Interviewer: The target is a carrier domain-containing protein from Gammaproteobacteria.
Target sequence: MSDKMTQVRITDFILDRLSAQTHQPKENIDIQLPLANYGVDSIHALSLCAELEEWLNIEIEPTIAWDYPTIAQMAEFLESEVTAASR
Starting antibody Fv, H: heavy and L: light, each numbered sequentially: VH: QVQLRESGPGLVKPSQTLSLTCTVSGDSISGRFVLWNWIRQRPGRGLEWIGYIFGAEITDYNPSLRSRIAISLETAKNQLSLRLSSVSAADTAIYYCARIQLVKVGGTVYVEFSFWGQGTLVTVSS VL: DIQMTQSPSSLSASVGDRVTITCRASHNVSDYLNWYQQKPGKAPKLLIYAASRLASGVPSRFSGSGSRTDFTLTISSLQPEDFAAYYCQQLDLYGFTFGQGTRLEIK

Predicted structure:
């Protein structure tokens, strides 16, 4: 699986969940802005991390939502974690 | 099995700071996808959520109490702490600590308060 | 801030009765709704999570239903140990607000 395709898929997953959580269309969500700009609180950030962990089948530290607070940053980090786990 | 136990002074004078600890056994306070909460129940009143902490620094507080609350973890002692400043008689209550567990159901994540401490009474009185 | 309103505030019932307690949220809370039982001098005990899911070890006579703003806890055949206070709690975006409680007393 190429790292660019994996990152795109992770980005799309996060966008789908944020759109549902915030009741905003995906096109209104800027992947370069912090999740906090869209009113995402701690419990929803934790829920997102739990869903990503299940989908990607890797262990994810749930604090990454605070360490990588934009969709773009989170997706890039998670792609690197998926790549590392497959080695 | 997880067990939680609150401890604190029992009696606090008005305008002082109420300080409580919750000692956790049977699980690590640093656990993944676990939130540690304080809840209180004033005499003759219902349950009131105070706030939670996740990790060392991630907190959320009841807006009505936010300016007076500090919740923290002491991971070396496996303890959760509550500080409530500038107390009055209105802060007399039984204080509980509780663990939230995230439960996955059909791809959706839900929140479950499965483990509560026994509670500790704090009286604010002159 | 989300407010949770329970109905009724108290009720009396007999062993064997079917009891219904309702909870209304001021905003849509989806299925993020728990129900608790609390006996005097004891910590609350989780009965129902996710609006309708039975917590581990809870008898099947307890059930929950509803979504969004209107929720119901039902006890299908009251037992002597069911006389207690009951609370709903929302667990959506803005903290974890409890309802004011319902006291269920023996008739």
């Amino acid at each position: 699986m190429s790292d660019k395709m994996t990152q795109v898929r992770i980005t799309d997953f996060i966008l789908d969940r944020l759109s549902a959580q915030t009741h905003q269309p995906k096109e209104n969500i800027d992947i370069q802005l912090p999740l906090a700009n869209y009113g995402v609180d701690s419990i929803h950030a934790l829920s997102l991390c739990a869903e990503l962990e299940e989908w990607l089948n890797i262990e994810i530290e749930p604090t990454i939502a605070w360490d990588y607070p934009t969709i773009a940053q989170m997706a890039e980090f998670l792609e690197s974690e998926v790549t590392a786990a497959s080695r | 099995q997880v067990q939680l136990r609150e401890s604190g002074p029992g009696l606090v004078k008005p305008s002082q700071t109420l300080s409580l600890t919750c000692t956790v056994s049977g699980d690590s306070i640093s656990g993944r996808f676990v939130l540690w909460n304080w809840i209180r129940q004033r005499p003759g009143r219902g349950l009131e959520w105070i706030g939670y902490i996740f990790g060392a620094e991630i907190t959320d507080y009841n807006p009505s109490l936010r300016s007076r609350i500090a919740i923290s973890l002491e991971t070396a002692k496996n303890q959760l702490s509550l500080r409530l400043s500038s107390v009055s008689a209105a802060d007399t209550a039984i204080y509980y600590c509780a663990r939230i567990q995230l439960v996955k159901v059909g791809g959706t994540v839900y929140v479950e308060f499965s483990f509560w401490g026994q509670g500790t009474l704090v009286t604010v009185s002159s | 801030d989300i407010q949770m309103t329970q109905s009724p505030s108290s009720l009396s019932a007999s062993v064997g009765d079917r009891v219904t307690i309702t909870c209304r949220a001021s905003h849509n809370v989806s299925d993020y709704l728990n129900w608790y039982q609390q006996k005097p001098g004891k910590a609350p005990k989780l009965l129902i999570y996710a609006a309708s899911r039975l917590a581990s070890g809870v008898p099947s006579r307890f059930s929950g239903s509803g979504s969004r703003t209107d929720f119901t806890l039902t006890i299908s055949s009251l037992q002597p140990e069911d006389f207690a206070a009951y609370y709903c709690q929302q667990l959506d975006l803005y903290g974890f607000t409890f309802g004011q409680g319902t006291r269920l007393e023996i008739k």

Designer: Every structure and every effect discussed here is a structure prediction model's estimate of the interface, with no experimental confirmation.

Interviewer: The first mutant is H:p.Phe33Gly/H:p.Leu35Phe/L:p.Leu93Ser. In CDR-H1, H:Phe33 packs against the target's Cys49, Ala50, Glu53 and Pro62, and H:Leu35 against its Ile43 and Leu46. In CDR-L3, L:Leu93 covers target His44. What consequence do the mutations have for binding?

Designer: Predicted binding becomes weaker, so the starting design remains the baseline, the best design so far. The model finds no reliable placement for the new side chains. Glycine has no side chain to replace the phenylalanine ring, which may contribute, but the three mutations can't be separated here.

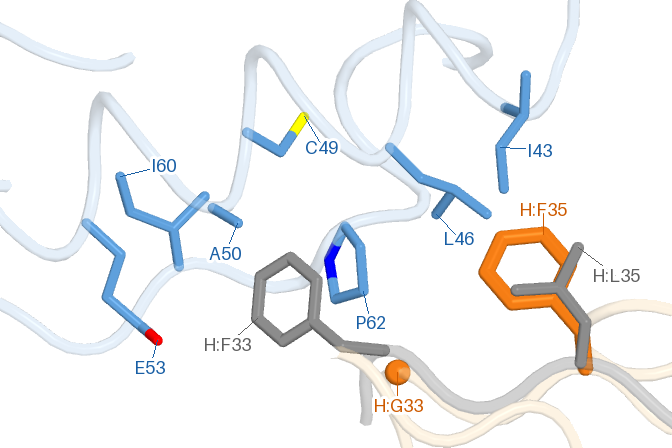
H:p.Phe33Gly/H:p.Leu35Phe laid onto the earlier pose, near target Cys49, Pro62, Ile43 and Leu46; old side chains gray, new orange, target blue. Dashes in these pictures mark polar contacts in a single prediction; the text follows the consensus of the predictions, so the two can differ.

Interviewer: Now H:p.Leu35Phe alone, with H:Leu35 again starting against target Ile43 and Leu46. True or false: the binder no longer binds the target as well as the baseline?

Designer: True, by prediction: it binds less well, and the baseline stays. Again the new side chain has no dependable modelled position. This mutation stands alone, so the loss is its own. Phenylalanine is bulkier than leucine and possibly crowds this spot.

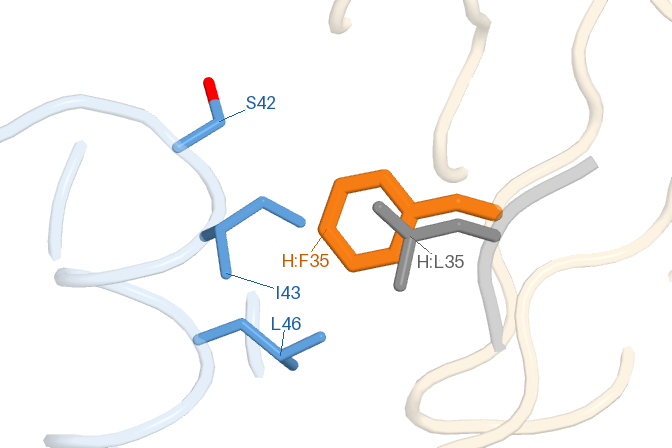
H:p.Leu35Phe near target Ser42, Ile43 and Leu46.

Interviewer: Next is H:p.Tyr52His/H:p.Lys104Arg/L:p.Asp92Tyr/L:p.Leu93Ser. H:Tyr52, in CDR-H2, packs on target Ser42 and hydrogen-bonds to the backbone of Ile43. H:Lys104, in CDR-H3, lies against target Glu54. In CDR-L3, L:Asp92 hydrogen-bonds to target His44, which L:Leu93 also covers. Does this mutant weaken or strengthen the association?

Designer: It strengthens it, the model predicts, and becomes the new baseline. H:His52 hydrogen-bonds to target Ser42 and packs on Ile43. L:Tyr92 packs on the target's Gln21 and His23, bonds to the backbone of Gln21, and uses its own backbone to bond to His44. H:Arg104 and L:Ser93 make only light contacts. Tyrosine's larger surface probably helps, but the four share the credit.

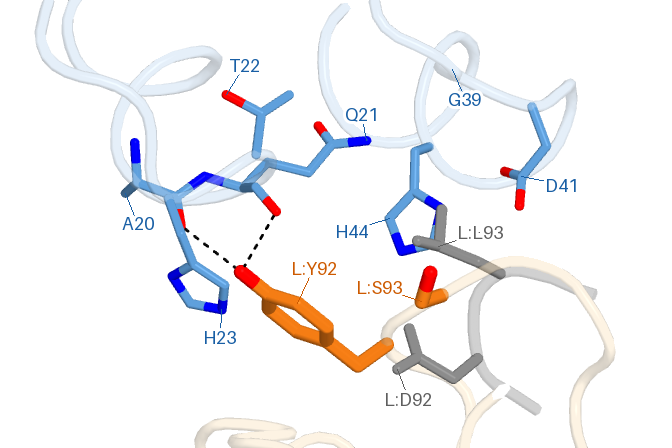
L:p.Asp92Tyr/L:p.Leu93Ser near target Gln21, His23, Asp41 and His44.

Interviewer: H:p.Leu35Phe returns, in H:p.Leu35Phe/L:p.Ser30Asp/L:p.Phe96Leu. H:Leu35 packs on target Ile43 and Leu46, L:Phe96 in CDR-L3 also meets Ile43, and L:Ser30 in CDR-L1 has no steady contact. Would this tighten or loosen the grip on the target?

Designer: Neither, likely: predicted binding is about the same, and the baseline stays. H:Phe35 now packs on target Ser42, Ile43 and Leu46, L:Leu96 keeps Ile43, and L:Asp30 hydrogen-bonds to His23. The smaller leucine at L:96 may make room for the bulkier H:Phe35, though this mutant can't prove it.

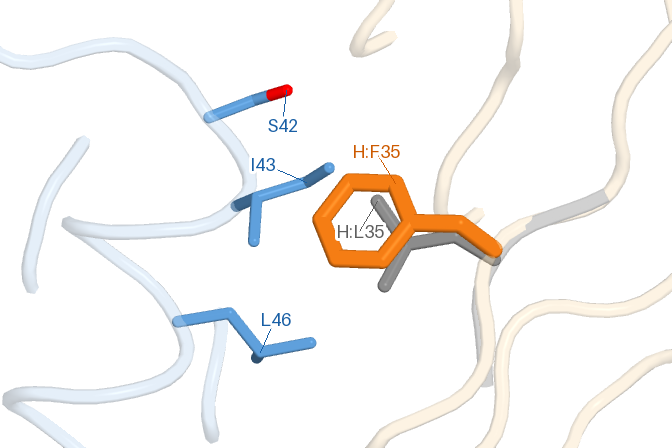
H:p.Leu35Phe, here in the mutant with two light-chain mutations, near target Ser42, Ile43 and Leu46.

Interviewer: Consider H:p.Phe54Leu/H:p.Asp60Tyr/L:p.Phe96Ile. In CDR-H2, H:Phe54 packs on target Leu46, Pro62, Thr63 and Trp66, while H:Asp60 hydrogen-bonds to Ser42, side chain and backbone. L:Phe96 sits on target Ile43. Where does this mutant land relative to the baseline?

Designer: Above it, by prediction, so it is carried forward. H:Leu54 packs on target Ser42, Pro62 and Trp66; H:Tyr60 reaches Asp41, Ser42 and Trp66; L:Ile96 keeps Ile43. Removing the negative charge of H:Asp60 from the neighborhood of target Asp41 may help, but no single mutation can claim the gain.

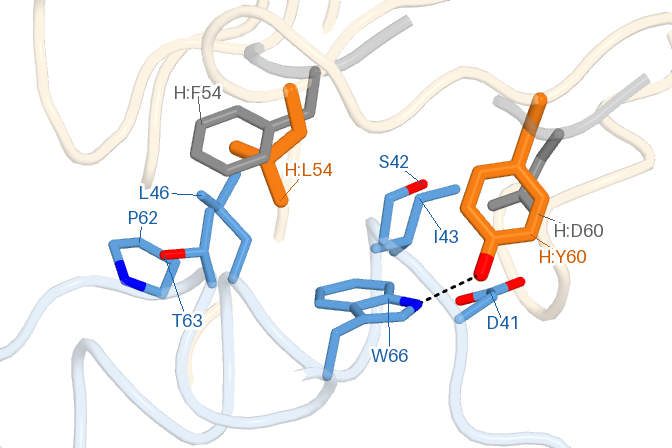
H:p.Phe54Leu/H:p.Asp60Tyr near target Asp41, Ser42, Pro62 and Trp66.

Interviewer: And H:p.Thr108Arg? In CDR-H3, H:Thr108 only grazes target Glu51. How does the mutation look for binding?

Designer: Unremarkable: predicted binding is about unchanged, and the baseline stays. H:Arg108 comes close to target Arg17, and two positive charges repel. That may cancel whatever the arginine gains from nearby acidic residues.

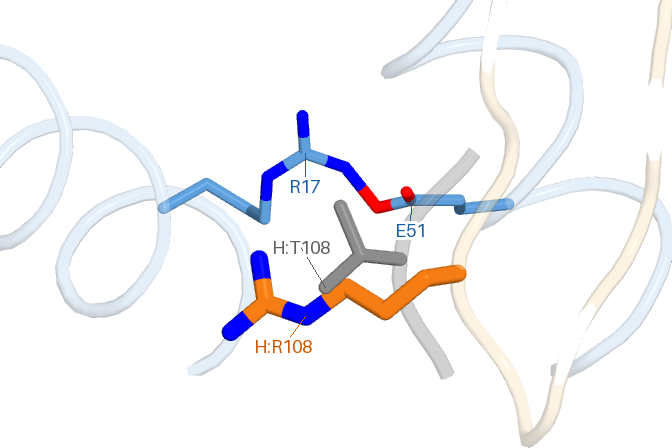
H:p.Thr108Arg near target Arg17 and Glu51.

Interviewer: Take H:p.Arg32His/H:p.Tyr60Phe/H:p.Arg104Lys. H:Arg32, in CDR-H1, forms a salt bridge with target Glu53, packs on Glu59 and Glu61, and hydrogen-bonds to the backbone of Ile60. H:Tyr60 packs on target Asp41, Ser42 and Trp66. H:Arg104 has a salt bridge with target Glu54. What consequence do these have?

Designer: Binding is predicted to become weaker, and the baseline stays. H:His32 bonds to target Glu59 but loses the Glu53 salt bridge. H:Lys104 barely reaches Glu54, and H:Phe60 keeps Ser42 and Trp66 only. Weaker charge pairing with the acidic surface is a plausible cause, shared among the mutations.

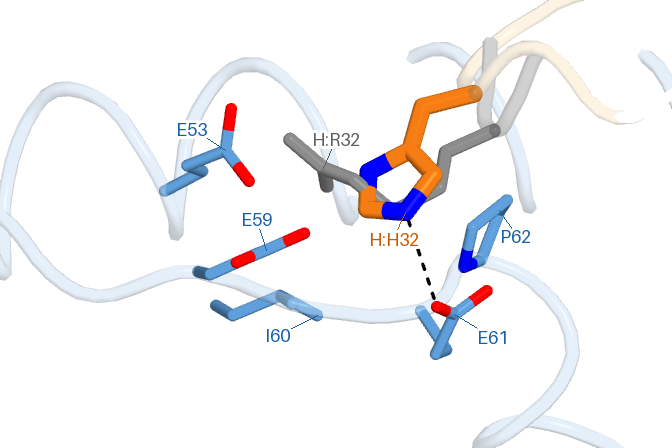
H:p.Arg32His near target Glu53, Glu59, Ile60 and Glu61.

Interviewer: Then H:p.Arg32Gln/H:p.Leu54Val/H:p.Tyr60Lys/L:p.Tyr92Met. H:Arg32 and H:Tyr60 start with the contacts just described. H:Leu54 packs on target Ser42, Pro62 and Trp66. L:Tyr92 holds Gln21, His23 and His44. True or false: the binder no longer binds as well as the baseline?

Designer: True, and the predicted loss is large; the baseline stays. H:Gln32 bonds to target Glu61, H:Val54 packs only on Leu46, and L:Met92 keeps only His44. H:Lys60 gains a salt bridge with Asp41, evidently not enough. Neutral glutamine can't replace arginine's charge, which is probably part of the problem.

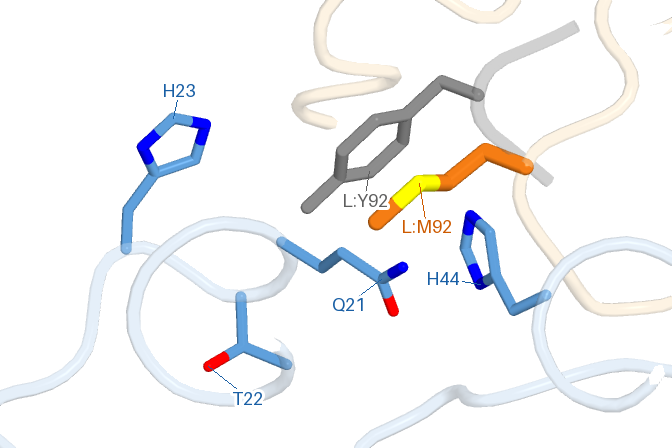
L:p.Tyr92Met near target Gln21, His23 and His44.

Interviewer: What about H:p.Leu54Ser/L:p.Leu91Asp/L:p.Ile96Pro? H:Leu54 packs on target Ser42, Pro62 and Trp66, L:Ile96 packs on Ile43, and L:Leu91, in CDR-L3, just brushes Ile43. Does the mutant weaken or strengthen the association?

Designer: It weakens it greatly, by prediction, and the baseline stays. None of the new side chains gets a trustworthy position. Polar serine and charged aspartate probably suit these greasy surroundings poorly, but the mutant doesn't show which mutation does the most harm.

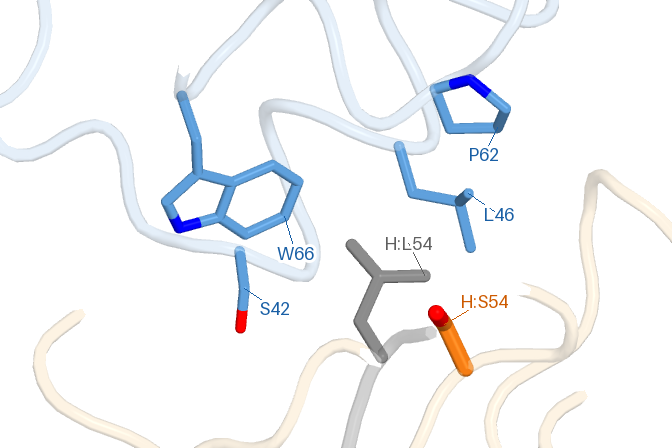
H:p.Leu54Ser near target Ser42, Leu46, Pro62 and Trp66.

Interviewer: H:p.Tyr60Ala comes alone. H:Tyr60 lies against target Asp41, Ser42 and Trp66. Would losing that ring tighten or loosen the grip?

Designer: Tighten it, the model predicts, and this mutant is the new baseline. H:Ala60 only skims target Ser42. Meanwhile H:Leu54 also packs on Leu46, and L:Tyr32 on His44. The smaller side chain may let its neighbors settle better, though the contacts don't fully explain the gain.

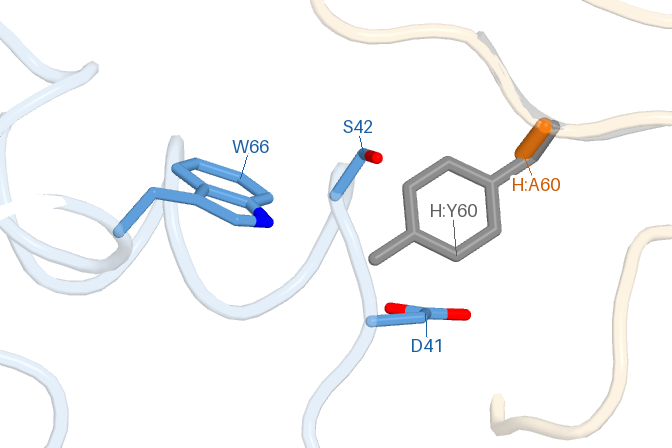
H:p.Tyr60Ala near target Asp41, Ser42 and Trp66.

Interviewer: Next, H:p.Leu102Ile/H:p.Val109Leu/L:p.Leu91Met. In CDR-H3, H:Leu102 packs on target Leu46. H:Val109 packs on Ser47, Ala50 and Glu51, and its backbone hydrogen-bonds to Ser47 and Glu51. L:Leu91 packs on Ile43. Where does this land relative to the baseline?

Designer: Far below it, by prediction, so the baseline stays. H:Ile102 and H:Leu109 keep their packing, but the backbone hydrogen bonds at H:109 disappear, and L:Met91 hardly meets target Ile43. Those lost bonds may matter, but the three mutations remain entangled.

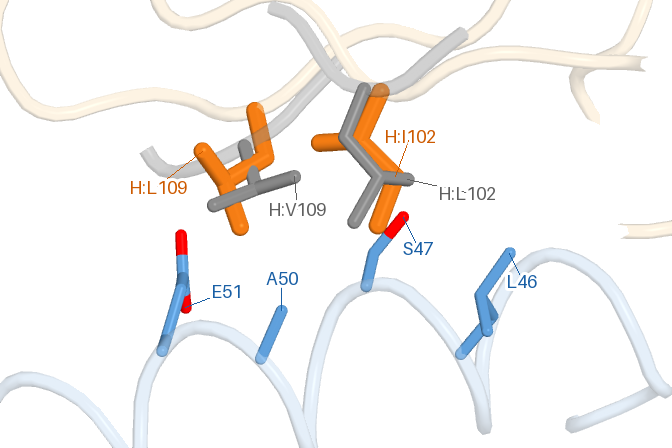
H:p.Val109Leu/H:p.Leu102Ile near target Leu46, Ser47, Ala50 and Glu51.

Interviewer: Now H:p.Leu35Asn/H:p.Ile58Arg/L:p.Tyr32Ile. H:Leu35 packs on target Ser42 and Ile43; H:Ile58, in CDR-H2, on Thr63 and Trp66; L:Tyr32, in CDR-L1, on His44. How does it look for binding?

Designer: Poor; predicted binding deteriorates, and the baseline stays. H:Arg58 keeps target Trp66 and adds a salt bridge with Asp67. H:Asn35 shifts to Leu46, and L:Ile32 makes only faint contact. Polar asparagine is a weak match for greasy neighbors, which may outweigh the new salt bridge.

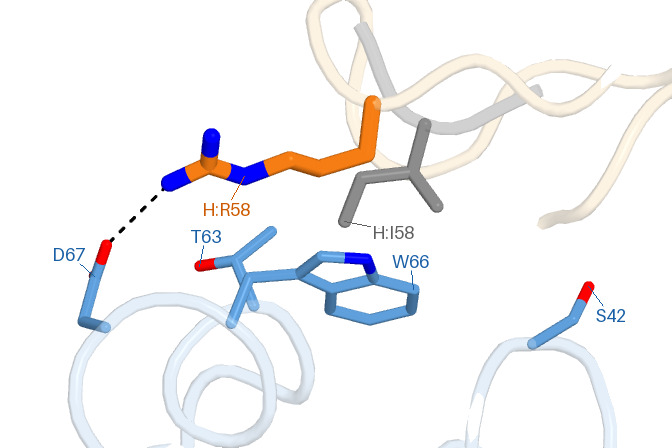
H:p.Ile58Arg near target Thr63, Trp66 and Asp67.

Interviewer: Then H:p.Ile29Val/H:p.His52Tyr/H:p.Arg104Met/L:p.Gly95Pro. H:Ile29, in CDR-H1, has no steady contact. H:His52 packs on target Ser42 and Ile43, H:Arg104 has its salt bridge with Glu54, and L:Gly95, in CDR-L3, grazes Asp41. What consequence follows?

Designer: Predicted binding becomes much weaker, and the baseline stays. H:Tyr52 keeps its packing and adds a hydrogen bond to target Ser42. H:Met104 still touches Glu54 but, being uncharged, can't form the salt bridge, a likely contributor. H:Val29 and L:Pro95 make no steady contact.

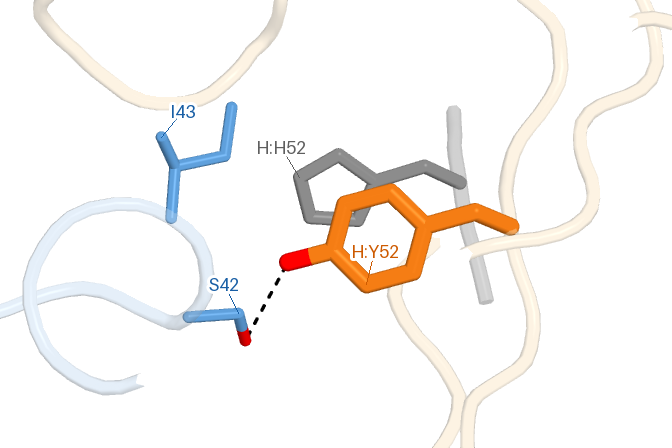
H:p.His52Tyr near target Ser42 and Ile43.

Interviewer: H:p.Leu35Lys/L:p.Tyr32Phe/L:p.Ser93Asn is next. H:Leu35 packs on target Ser42 and Ile43, L:Tyr32 on His44, and L:Ser93 hydrogen-bonds to the backbone of Gly39. True or false: it no longer binds as well as the baseline?

Designer: True; the model predicts far weaker binding, and the baseline stays. It can't place the new side chains with confidence. A charged lysine beside target Ile43 is probably unfavorable, though its two companions may also contribute.

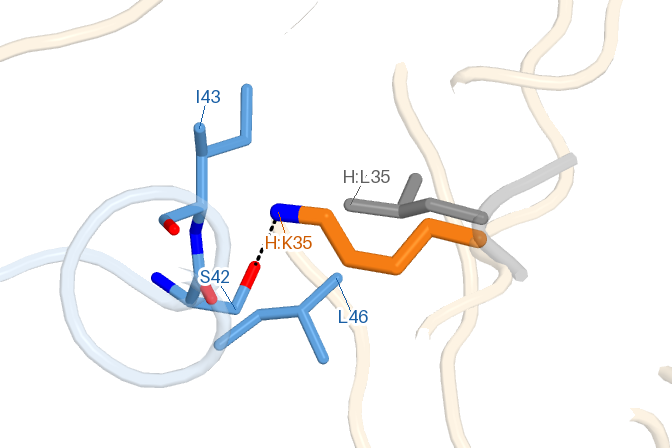
H:p.Leu35Lys near target Ser42, Ile43 and Leu46.

Interviewer: Consider H:p.Arg32Ser/H:p.Val34Ala/H:p.Leu54Ala. H:Arg32 has its salt bridge with target Glu53 and contacts with Glu59, Ile60 and Glu61. H:Leu54 packs on Leu46 and Trp66. H:Val34, in CDR-H1, has no steady contact. Does this weaken or strengthen the association?

Designer: It weakens it severely, by prediction; the baseline stays. H:Ser32 manages a hydrogen bond to target Glu61 and contact with Pro62, while H:Ala54 and H:Ala34 touch nothing steadily. Losing both arginine's charge and leucine's greasy bulk probably hurts, in proportions this mutant can't reveal.

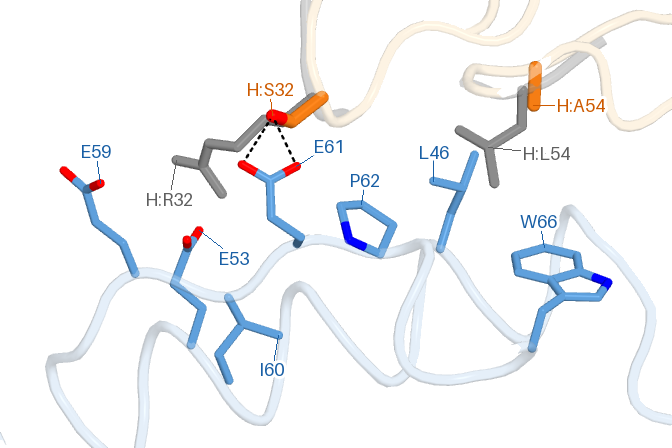
H:p.Arg32Ser/H:p.Leu54Ala near target Leu46, Glu53, Glu61 and Trp66.

Interviewer: Take H:p.Val109Tyr/L:p.Ser30Asp/L:p.Tyr94Glu. H:Val109 packs on target Ser47, Ala50 and Glu51, with backbone hydrogen bonds to Ser47 and Glu51. L:Ser30 grazes His23, and L:Tyr94, in CDR-L3, grazes Asp41. Would this tighten or loosen the grip?

Designer: Tighten it, by prediction, making this the new baseline. H:Tyr109 keeps all those contacts, and L:Asp30 hydrogen-bonds to target His23. L:Glu94 packs on Asp41 and bonds to it through its backbone, despite the like charges. Tyrosine's larger surface may help, but the gain belongs to the set.

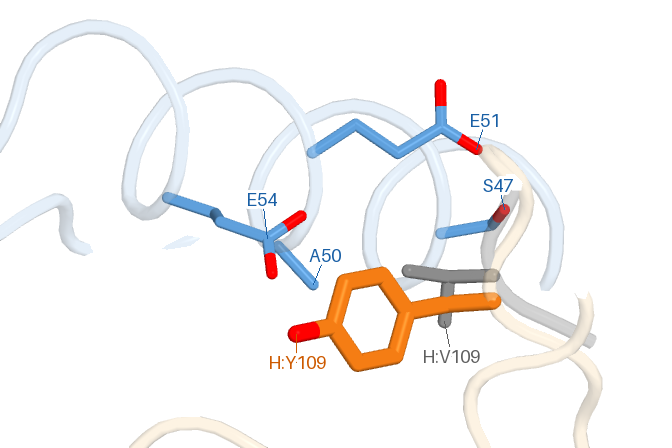
H:p.Val109Tyr near target Ser47, Ala50, Glu51 and Glu54.

Interviewer: And H:p.Phe33Met/H:p.His52Tyr/L:p.Tyr92Ser? H:Phe33 packs on target Leu46, Cys49, Ala50, Glu53 and Pro62, and H:His52 on Ser42 and Ile43. L:Tyr92 hydrogen-bonds to the backbone of Gln21 and, through its own backbone, to His44. Where does it land?

Designer: Far below the baseline, by prediction, so the baseline stays. H:Met33 loses only target Pro62, and H:Tyr52 even adds a hydrogen bond to Ser42. L:Ser92, however, merely grazes Asp41. Serine is probably too small to replace tyrosine there, though the blame can't be assigned firmly.

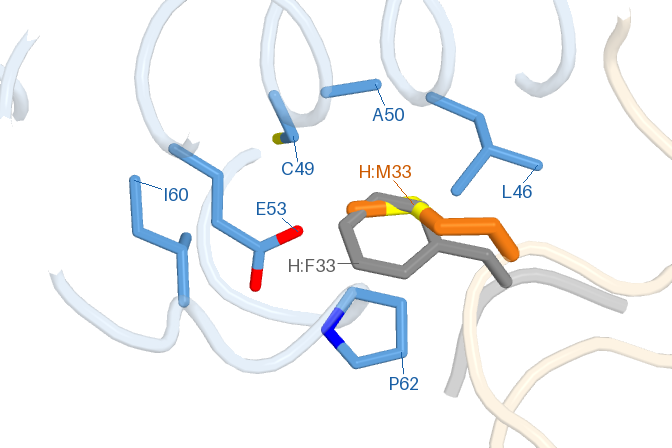
H:p.Phe33Met near target Leu46, Cys49, Ala50, Glu53 and Pro62.

Interviewer: H:p.Ile100Leu stands alone. In CDR-H3, H:Ile100 packs on target Leu46. How does it look for binding?

Designer: Unremarkable, with predicted binding about unchanged; the baseline stays. H:Leu100 packs on target Ile43 instead, and H:Tyr109 loses its backbone hydrogen bond to Ser47. Isoleucine and leucine are similar in size and greasiness, which fits the small effect.

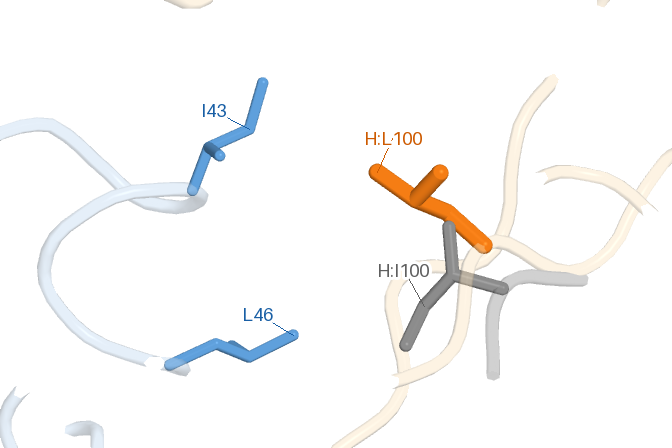
H:p.Ile100Leu near target Ile43 and Leu46.

Interviewer: Which design finishes best?

Designer: The H:p.Val109Tyr/L:p.Ser30Asp/L:p.Tyr94Glu mutant, with the earlier mutations it inherits. Its predicted binding is far better than the starting design's.
Final sequence: VH: QVQLRESGPGLVKPSQTLSLTCTVSGDSISGRFVLWNWIRQRPGRGLEWIGHILGAEITAYNPSLRSRIAISLETAKNQLSLRLSSVSAADTAIYYCARIQLVRVGGTYYVEFSFWGQGTLVTVSS VL: DIQMTQSPSSLSASVGDRVTITCRASHNVDDYLNWYQQKPGKAPKLLIYAASRLASGVPSRFSGSGSRTDFTLTISSLQPEDFAAYYCQQLYSEGITFGQGTRLEIK

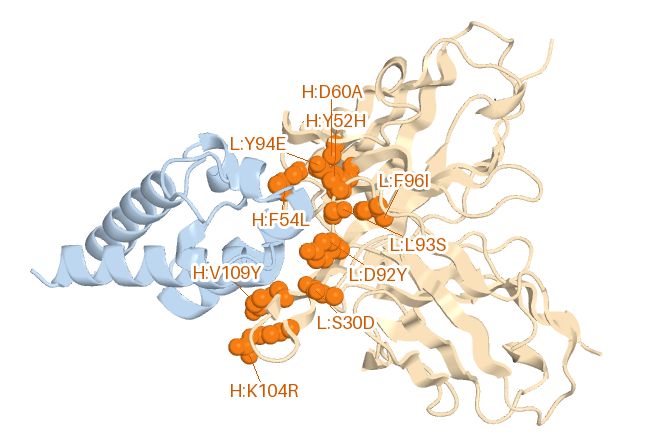
The whole final complex, target pale blue and binder pale orange, with side chains that differ from the start as orange spheres.

Interviewer: So what does this target want from a binder?

Designer: The predictions favor three things. First, arginine at H:32 and H:104, facing the target's acidic Glu53, Glu54, Glu59 and Glu61. Every mutant that replaces either arginine is predicted to bind less well, though always with other mutations present.

Second, greasy side chains over target Ile43, Leu46, Pro62, Thr63 and Trp66: phenylalanine at H:33, leucine at H:35 and H:54, isoleucine at H:58 and L:96. Polar or charged replacements appear only in losing sets. Size matters too: phenylalanine at H:35 loses alone in the starting design, yet holds even in a later set.

Third, a good fit at the edges. Alanine at H:60 beats tyrosine on its own, the clearest single gain. Tyrosine at L:92 suits target Gln21 and His44, and both later replacements fall in losing sets. Tyrosine at H:109 and aspartate at L:30 arrive in a winning set, so their separate worth is unproven, as is that of L:Glu94 beside target Asp41.

What to avoid: uncharged side chains opposite the glutamates, polar or charged ones in the greasy center, and an expectation that one new salt bridge or hydrogen bond will repay lost packing. An added positive charge near target Arg17 looks unrewarding as well.